Student: The target is annotated as superoxide dismutase from Euacanthomorphacea: MERMQGEGEVDHLERPSPLTDKERVMIQDSWGKVYQNCDDAGVAILVRLFVNFPSSKQYFSQFKHIEDQEELEKSPQLRKHARRVMNAINTVVESLENSEKTTSVLQVVGKAHALRHKVEPVYFKILNGVILEVLAEAFSEVMTAEVAAAWTKLFASLYCTITAVYEELGWKKHSTSTG

The starting minibinder is: MSVADKIIEGFKEVMKGFELEPESKVIIYELEYLLDSGESSLEQVGEAIEFKGRDFGKARFAIALTLVVKLYAEEESARRAAEDFIRELRRLLQ

This is the structural model for those sequences.
């Protein structure tokens, strides 16, 4: 998404409308099929993220020294972390019936990344795109155009929640200290 | 398998029958990542647990995990089980 007009460097994504019941069911149904056997897809997501966006790898002490794609793909540590990423997505999907709970989960995730890992929020947007690409490739019969659109809307909403957390913490342009 | 790994597996088995709040689940995933990565930010959690002075990275993680359950689980029996696990862990690591 292109930046909004005006001052500042923060990605200013408009929050989408709430998920409809149909959109939520499509997300939950498609996710249920993906999650049952998702380890390879989870590994593919992280590998694609690190290969296509190498700056993202710098935040991972376990992986930043691995330059070879095949070595990344074979790393037990990467596979274990991929499982954690897929489990976190599952936790979000299970919370979708209660938007306050979904927000609360994302606040925990956002605070950990902003304060402990010092990760720029744009990397969540990048990760979301990589997730959609890999799921569409690995689960093409499940990830129809309509299902993918529902996931895109969800990810846009989650990203808005993450950026709101970063703004609340005073995280912007590497110039703000929360004291 | 290390003693700490066995303790973490034992904790997960004890907690298997209890429902955790979604926030607790993602905190647990973050703590597991920190332990596996070797990046120690467990000092903040470790100070909340009377286990200072011991260099048991994975034991600290198991205690932190148990504390998260104790603080955020809705079910009283899960909180009690977490308290009992912390007490037993402290005894075994003396």
């Amino acid at each position: 998404m292109e930046r909004m007009q005006g001052e500042g460097e923060v990605d200013h994504l408009e929050r989408p409308s709430p998920l409809t019941d149909k959109e939520r069911v499509m997300i939950q149904d498609s996710w249920g099929k993906v999650y049952q056997n998702c380890d390879d897809a989870g590994v593919a997501i992280l590998v694609r993220l690190f290969v296509n966006f190498p700056s993202s790898k710098q935040y991972f002490s376990q992986f930043k020294h691995i330059e070879d794609q095949e070595e990344l793909e074979k790393s037990p540590q990467l596979r274990k972390h991929a499982r954690r990423v897929m489990n976190a997505i599952n936790t979000v999907v299970e919370s979708l019936e209660n938007s306050e709970k979904t927000t609360s989960v994302l606040q925990v995730v956002g605070k950990a990344h902003a304060l402990r890992h010092k990760v720029e929020p744009v990397y969540f947007k990048i990760l979301n795109g990589v997730i959609l690409e890999v799921l569409a490739e690995a689960f093409s019969e499940v990830m129809t155009a309509e299902v993918a659109a529902a996931w895109t809307k969800l990810f846009a909403s989650l990203y808005c929640t993450i950026t709101a957390v970063y703004e609340e913490l005073g995280w912007k342009k590497h110039s703000t200290s929360t004291g | 398998m290390s003693v700490a790994d066995k303790i973490i597996e034992g904790f997960k088995e004890v907690m298997k029958g209890f429902e955790l709040e979604p926030e607790s689940k993602v905190i647990i995933y973050e703590l597991e990542y920190l332990l596996d990565s070797g990046e120690s930010s467990l000092e903040q959690v470790g100070e909340a647990i009377e286990f200072k002075g011991r260099d048991f990275g994975k034991a600290r993680f198991a205690i932190a995990l148990t504390l998260v359950v104790k603080l955020y689980a809705e079910e009283e029996s899960a909180r009690r089980a977490a308290e009992d696990f912390i007490r037993e862990l402290r005894r075994l690591l003396q």

Tutor: Every structure and binding outcome here is a computer prediction, not a measurement.

Student: Does E21R/Y33L/L34F in the binder weaken or strengthen binding to the target?

Tutor: It weakens predicted binding greatly. In the starting binder, loop residue E21 forms a salt bridge with target K101. On helix 2, Y33 nestles against target F60, H81, R84 and H117, and L34 touches target R116. Reversing a charge and removing a well-surrounded ring could both hurt, but the candidate has no reliable pose and the swaps cannot be separated.

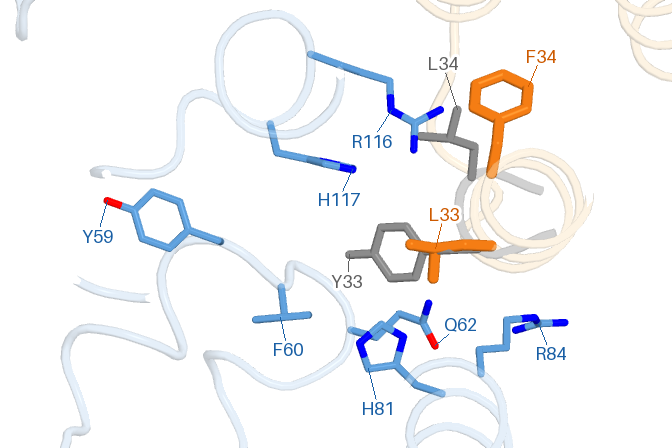
Y33L and L34F near target F60, H81, R84, R116 and H117, with old side chains gray, new ones orange and target residues blue. Each close-up shows one of several predicted models, with close polar atoms joined by dashes; some don't hold up in repeat predictions, and the text doesn't count them.

Student: If K52F were made, would you call the result a stronger or weaker binder?

Tutor: Stronger, in the prediction. K52, on binder helix 3, has no lasting contact, whereas the phenylalanine lies against target V108 and A112, a nonpolar patch that probably suits a ring better than a charge. Binder F51 also reaches target L115, though binder E23 loses its packing with target K101 and its hydrogen bond to S104. This candidate becomes the running best.

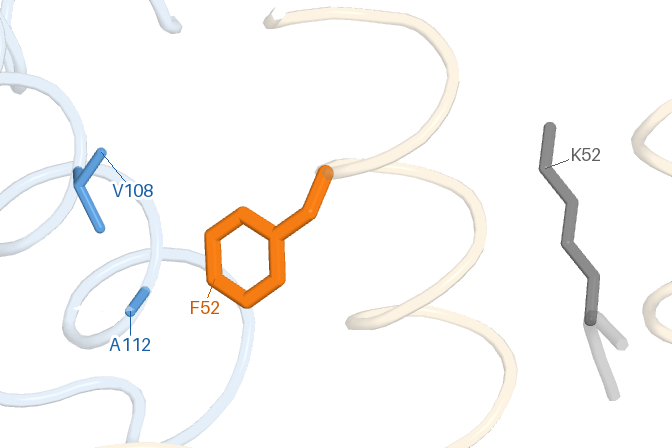
K52F beside target V108 and A112, with the old binder laid onto the new pose.

Student: Does K25R reduce binding?

Tutor: Yes, it is predicted to. At this helix 2 position, lysine and arginine both form a salt bridge with target E94, so the contacts don't explain the drop. K25 stays.

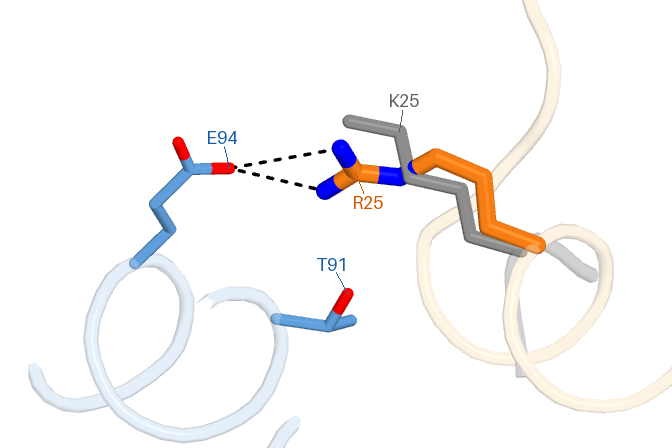
K25R near target T91 and E94.

Student: Does E30D/Y33N/F56I weaken or strengthen binding?

Tutor: Neither; modelled binding is about steady, and the swaps are not kept. On binder helix 2, E30 rests against target A112, while D30 makes a salt bridge to target R116 and a hydrogen bond to H117. Binder N33 trades the tyrosine's broad packing for hydrogen bonds to target H81 and R84. On helix 3, I56 loses the ring's contacts with target Q107, V108 and K111, while binder F51 gains target A112 and R116. Gains may be offsetting losses.

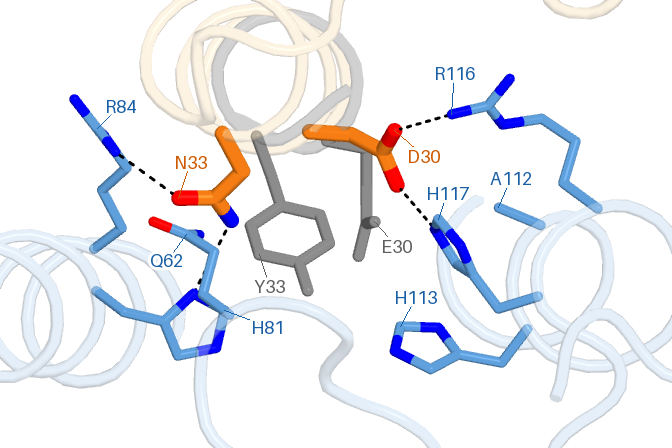
Y33N and E30D among target H81, R84, A112, R116 and H117.

Student: Would L34V/E39A/F56L give a stronger or weaker binder?

Tutor: A weaker one, as computed. V34 sits against target R116, which the leucine only grazes. But A39, in a binder loop, loses the glutamate's hydrogen bond to target S61, and L56 lets go of target Q107, V108 and K111. Either loss could contribute, although the previous candidate tolerates losing F56.

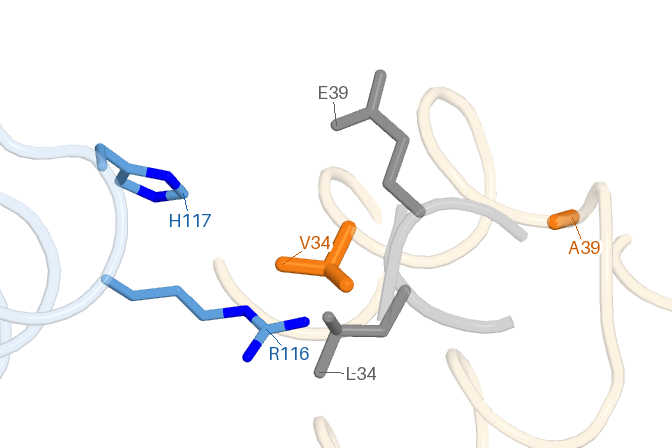
E39A and L34V with target R116 and H117, the old binder overlaid on the new pose.

Student: Does F51E reduce binding?

Tutor: No, predicted binding holds. This helix 3 position exchanges packing against target K111 and L115 for a salt bridge with target R116, apparently an even trade. The running best keeps F51.

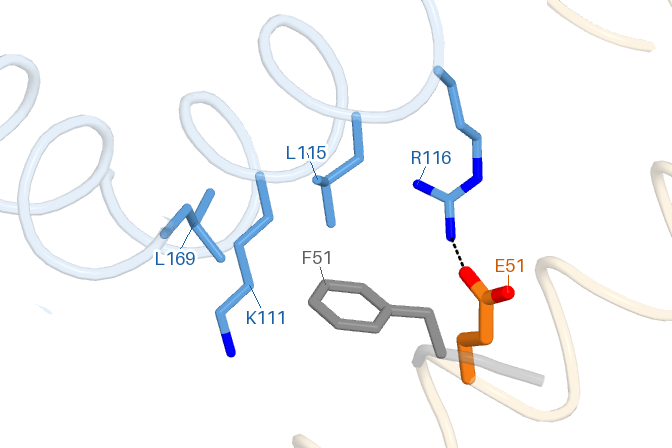
F51E near target K111, L115 and R116.

Student: Does P22N weaken or strengthen binding?

Tutor: It weakens it in the model. P22, at the start of binder helix 2, touches target S95 and K101. The asparagine meets target T91 instead, and binder V26 loses target V105. Proline's rigid ring may help seat this end of the helix, and it stays.

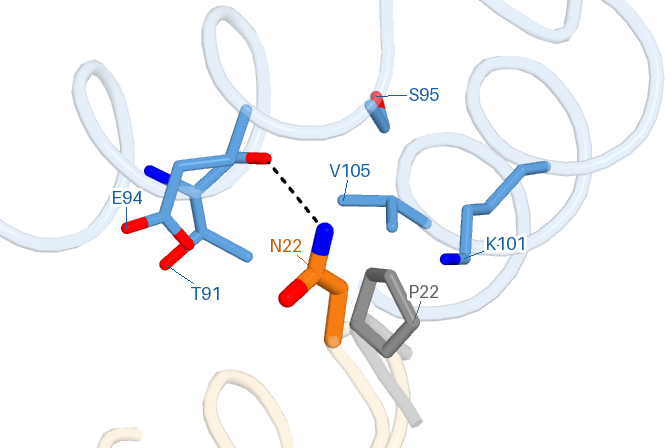
P22N near target T91, S95, K101 and V105.

Student: With E23P/I27L/S77E, would you call the binder stronger or weaker?

Tutor: Far weaker, by prediction, with no dependable placement on the target. In the running best, E23 lies against target S104 and V105, I27 touches target V108, and S77, on helix 5, has no stable contact. A second consecutive proline might distort helix 2, but that swap is not isolated.

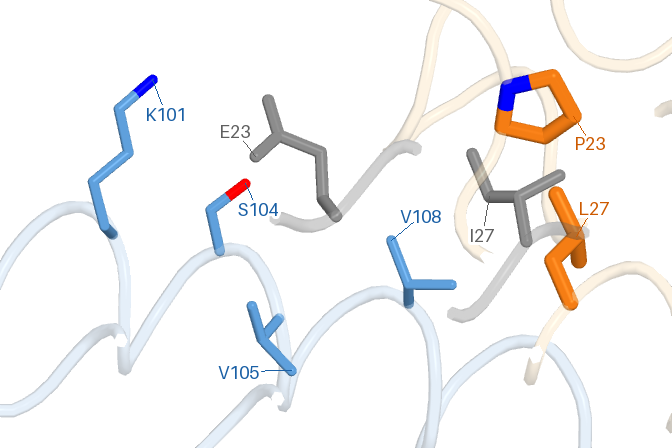
E23P and I27L near target S104, V105 and V108, with the candidate laid onto the earlier pose.

Student: Does E39Q reduce binding?

Tutor: Probably, though the prediction is uncertain. Glutamine is similar in size but uncharged, and it loses the hydrogen bond to target S61. Packing with target V105 and K80 also slips. Since alanine loses the S61 contact too, this loop position seems to prefer a carboxylate, so E39 remains.

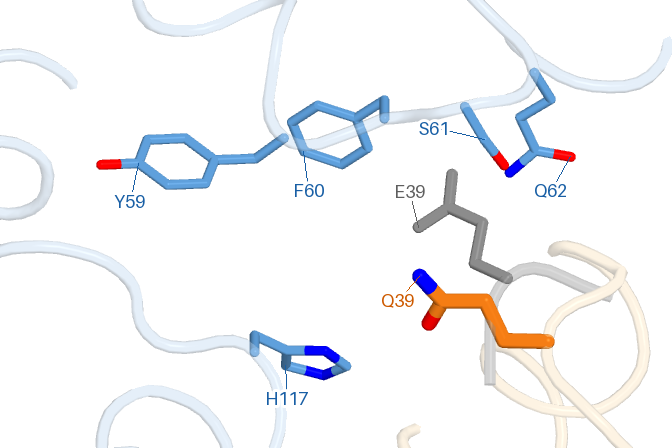
E39Q near target F60, S61 and Q62.

Student: Does E32R/L34P/F51Y weaken or strengthen binding?

Tutor: It sharply weakens expected binding, and no trustworthy pose emerges. Beforehand, binder E32 pairs with target R84, binder L34 brushes target R116, and binder F51 covers target K111 and L115. The new arginine could repel R84, and proline inside helix 2 could disrupt its backbone hydrogen bonds, but the blame can't be assigned.

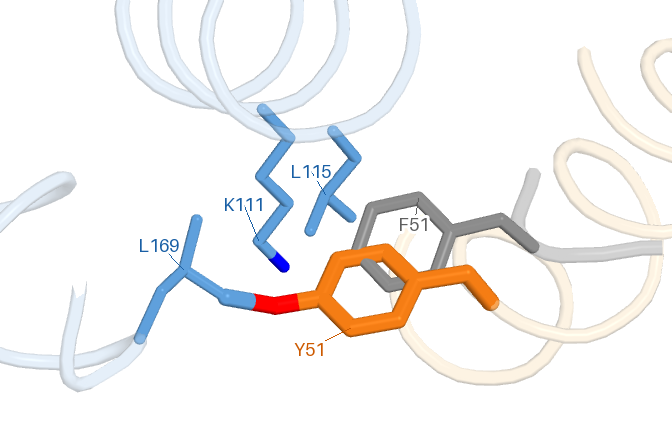
F51Y near target K111, L115 and L169.

Student: If E47Q were made, would the binder be stronger or weaker?

Tutor: Probably weaker, as modelled, so it is set aside. Neither side chain at this helix 3 position keeps a contact with the target. Binder E23 loses target V105, but that also happens with the neutral F51E, so the contacts leave this unexplained.

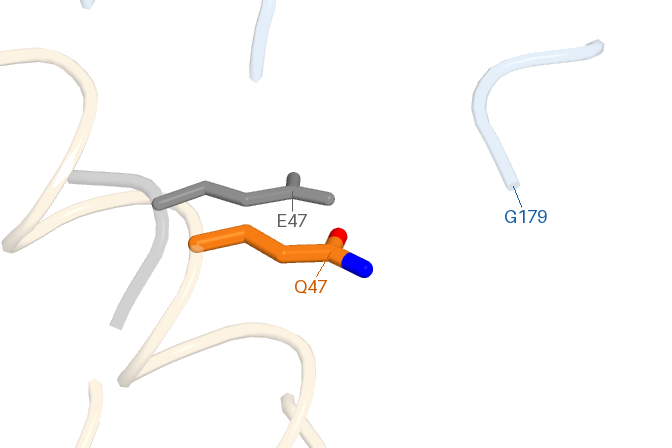
E47Q with target G179, the old binder overlaid on the new pose.

Student: Does E32Q reduce binding?

Tutor: Yes, computed binding falls. The glutamine on helix 2 still touches target R84 but cannot make the glutamate's salt bridge. Binder D36 also loses its packing with target K80, while binder Y29 gains target R84. The charge seems to matter here, and E32 stays.

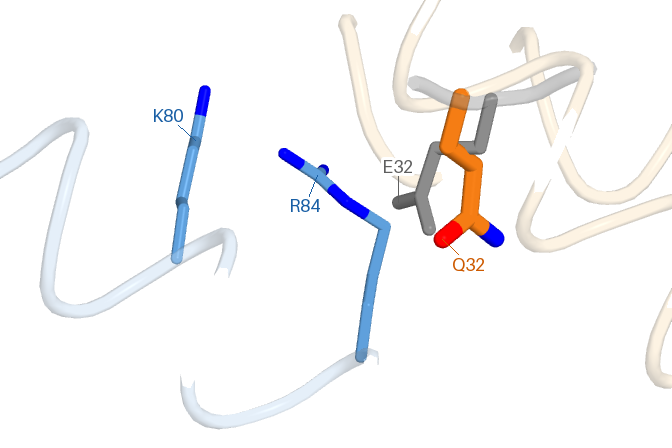
E32Q beside target K80 and R84.

Student: Does K25R/F51E/L67E weaken or strengthen binding?

Tutor: It strengthens predicted binding greatly, and these swaps join K52F in the running best. Binder R25 keeps the salt bridge to target E94, and binder E51 leaves target K111 and L115 to pair with R116. Position 67, on helix 4, has no lasting target contact before or after. Alone, K25R is unfavorable and F51E neutral, so L67E or the combination may be responsible. The contacts don't account for so large a gain.

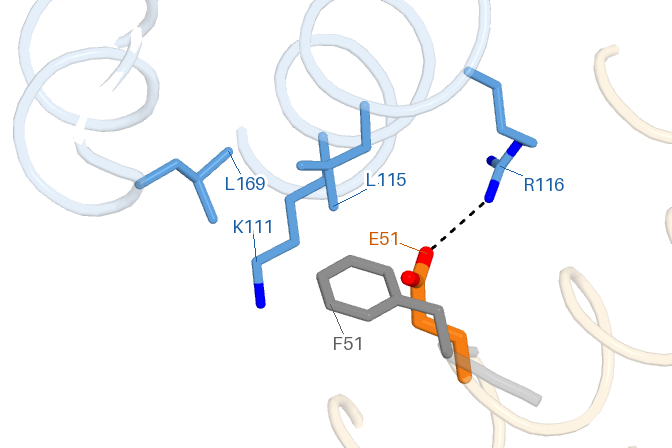
F51E among target K111, L115, R116 and L169.

Student: Would E30A/E32I/D36L make a stronger or weaker binder?

Tutor: Much weaker, the model predicts, and it finds no convincing pose. In the running best, E30 has a salt bridge to target R116 and a hydrogen bond to H117. Binder E32 now only skims target R84, while binder D36 pairs with target K80 and R84. Making these helix 2 acids nonpolar probably leaves that positive surface short of partners.

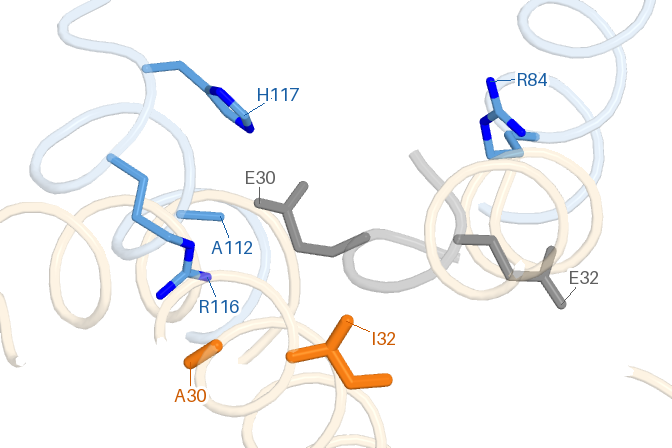
E30A and E32I near target R84, R116 and H117, with the candidate laid onto the earlier pose.

Student: Does I27V/E51K/D55F reduce binding?

Tutor: Yes, predicted binding drops steeply, and the pose becomes uncertain. Binder I27 touches target V108, while E51 and D55 on helix 3 form salt bridges with target R116 and K111, respectively. The swaps shorten a nonpolar side chain, reverse one charge and remove another, and any of these could contribute.

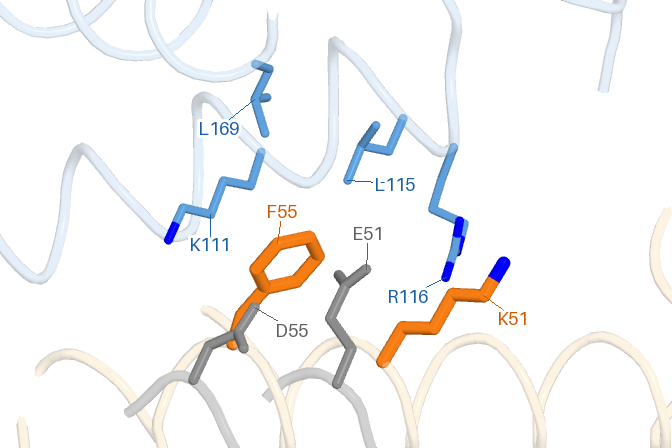
D55F and E51K near target K111, L115 and R116.

Student: Does L34E weaken or strengthen binding?

Tutor: It weakens modelled binding severely. The leucine on helix 2 only brushes target R116 and H117. The glutamate touches H117 and forms a salt bridge with R116, but binder E30 and E51 both lose theirs to that arginine. The extra acid seems to compete for a partner already taken, crowding negative charges together.

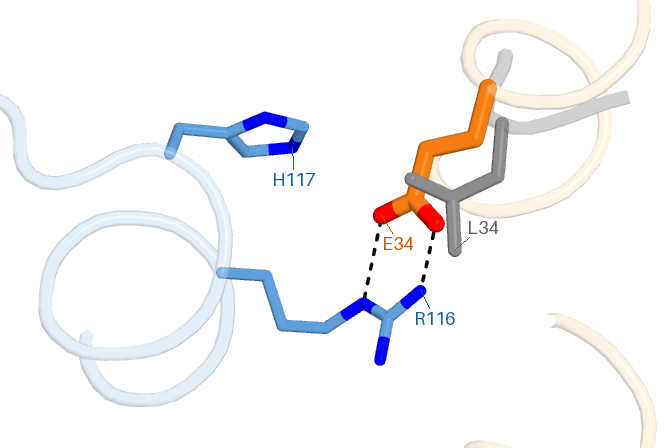
L34E beside target R116 and H117.

Student: Which design comes out best overall?

Tutor: The one carrying K25R/F51E/K52F/L67E, with a confidently modelled interface and far stronger predicted binding than the start: MSVADKIIEGFKEVMKGFELEPESRVIIYELEYLLDSGESSLEQVGEAIEEFGRDFGKARFAIALTEVVKLYAEEESARRAAEDFIRELRRLLQ

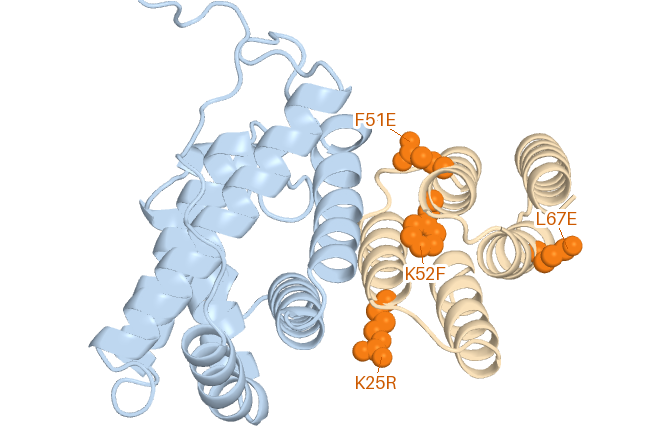
The whole final complex, with the target pale blue, the binder pale orange and the side chains changed by K25R/F51E/K52F/L67E as orange spheres.

Student: What does this target want from a binder?

Tutor: The predictions favor well-spaced acids facing its positive residues: binder D36 against target K80 and R84, binder E30 and E51 against target R116, and binder D55 against target K111. They also favor glutamate at binder position 32 and probably at 39, beside target S61. A positive side chain at binder position 25 meets target E94, though arginine comes out ahead only alongside F51E and L67E.

They favor nonpolar side chains around target V108, supplied by binder V26, I27, F52 and F56, with the clearest evidence for F52. Proline suits binder position 22. Further along helix 2, Y29 and Y33 provide aromatic packing around target R84, although Y33 and F56 prove replaceable in one combination.

The predictions argue against stripping or reversing the interface acids and, on evidence from combined swaps only, against adding prolines to helix 2. They also disfavor an acid at binder position 34, where a new salt bridge to target R116 appears to displace those already there.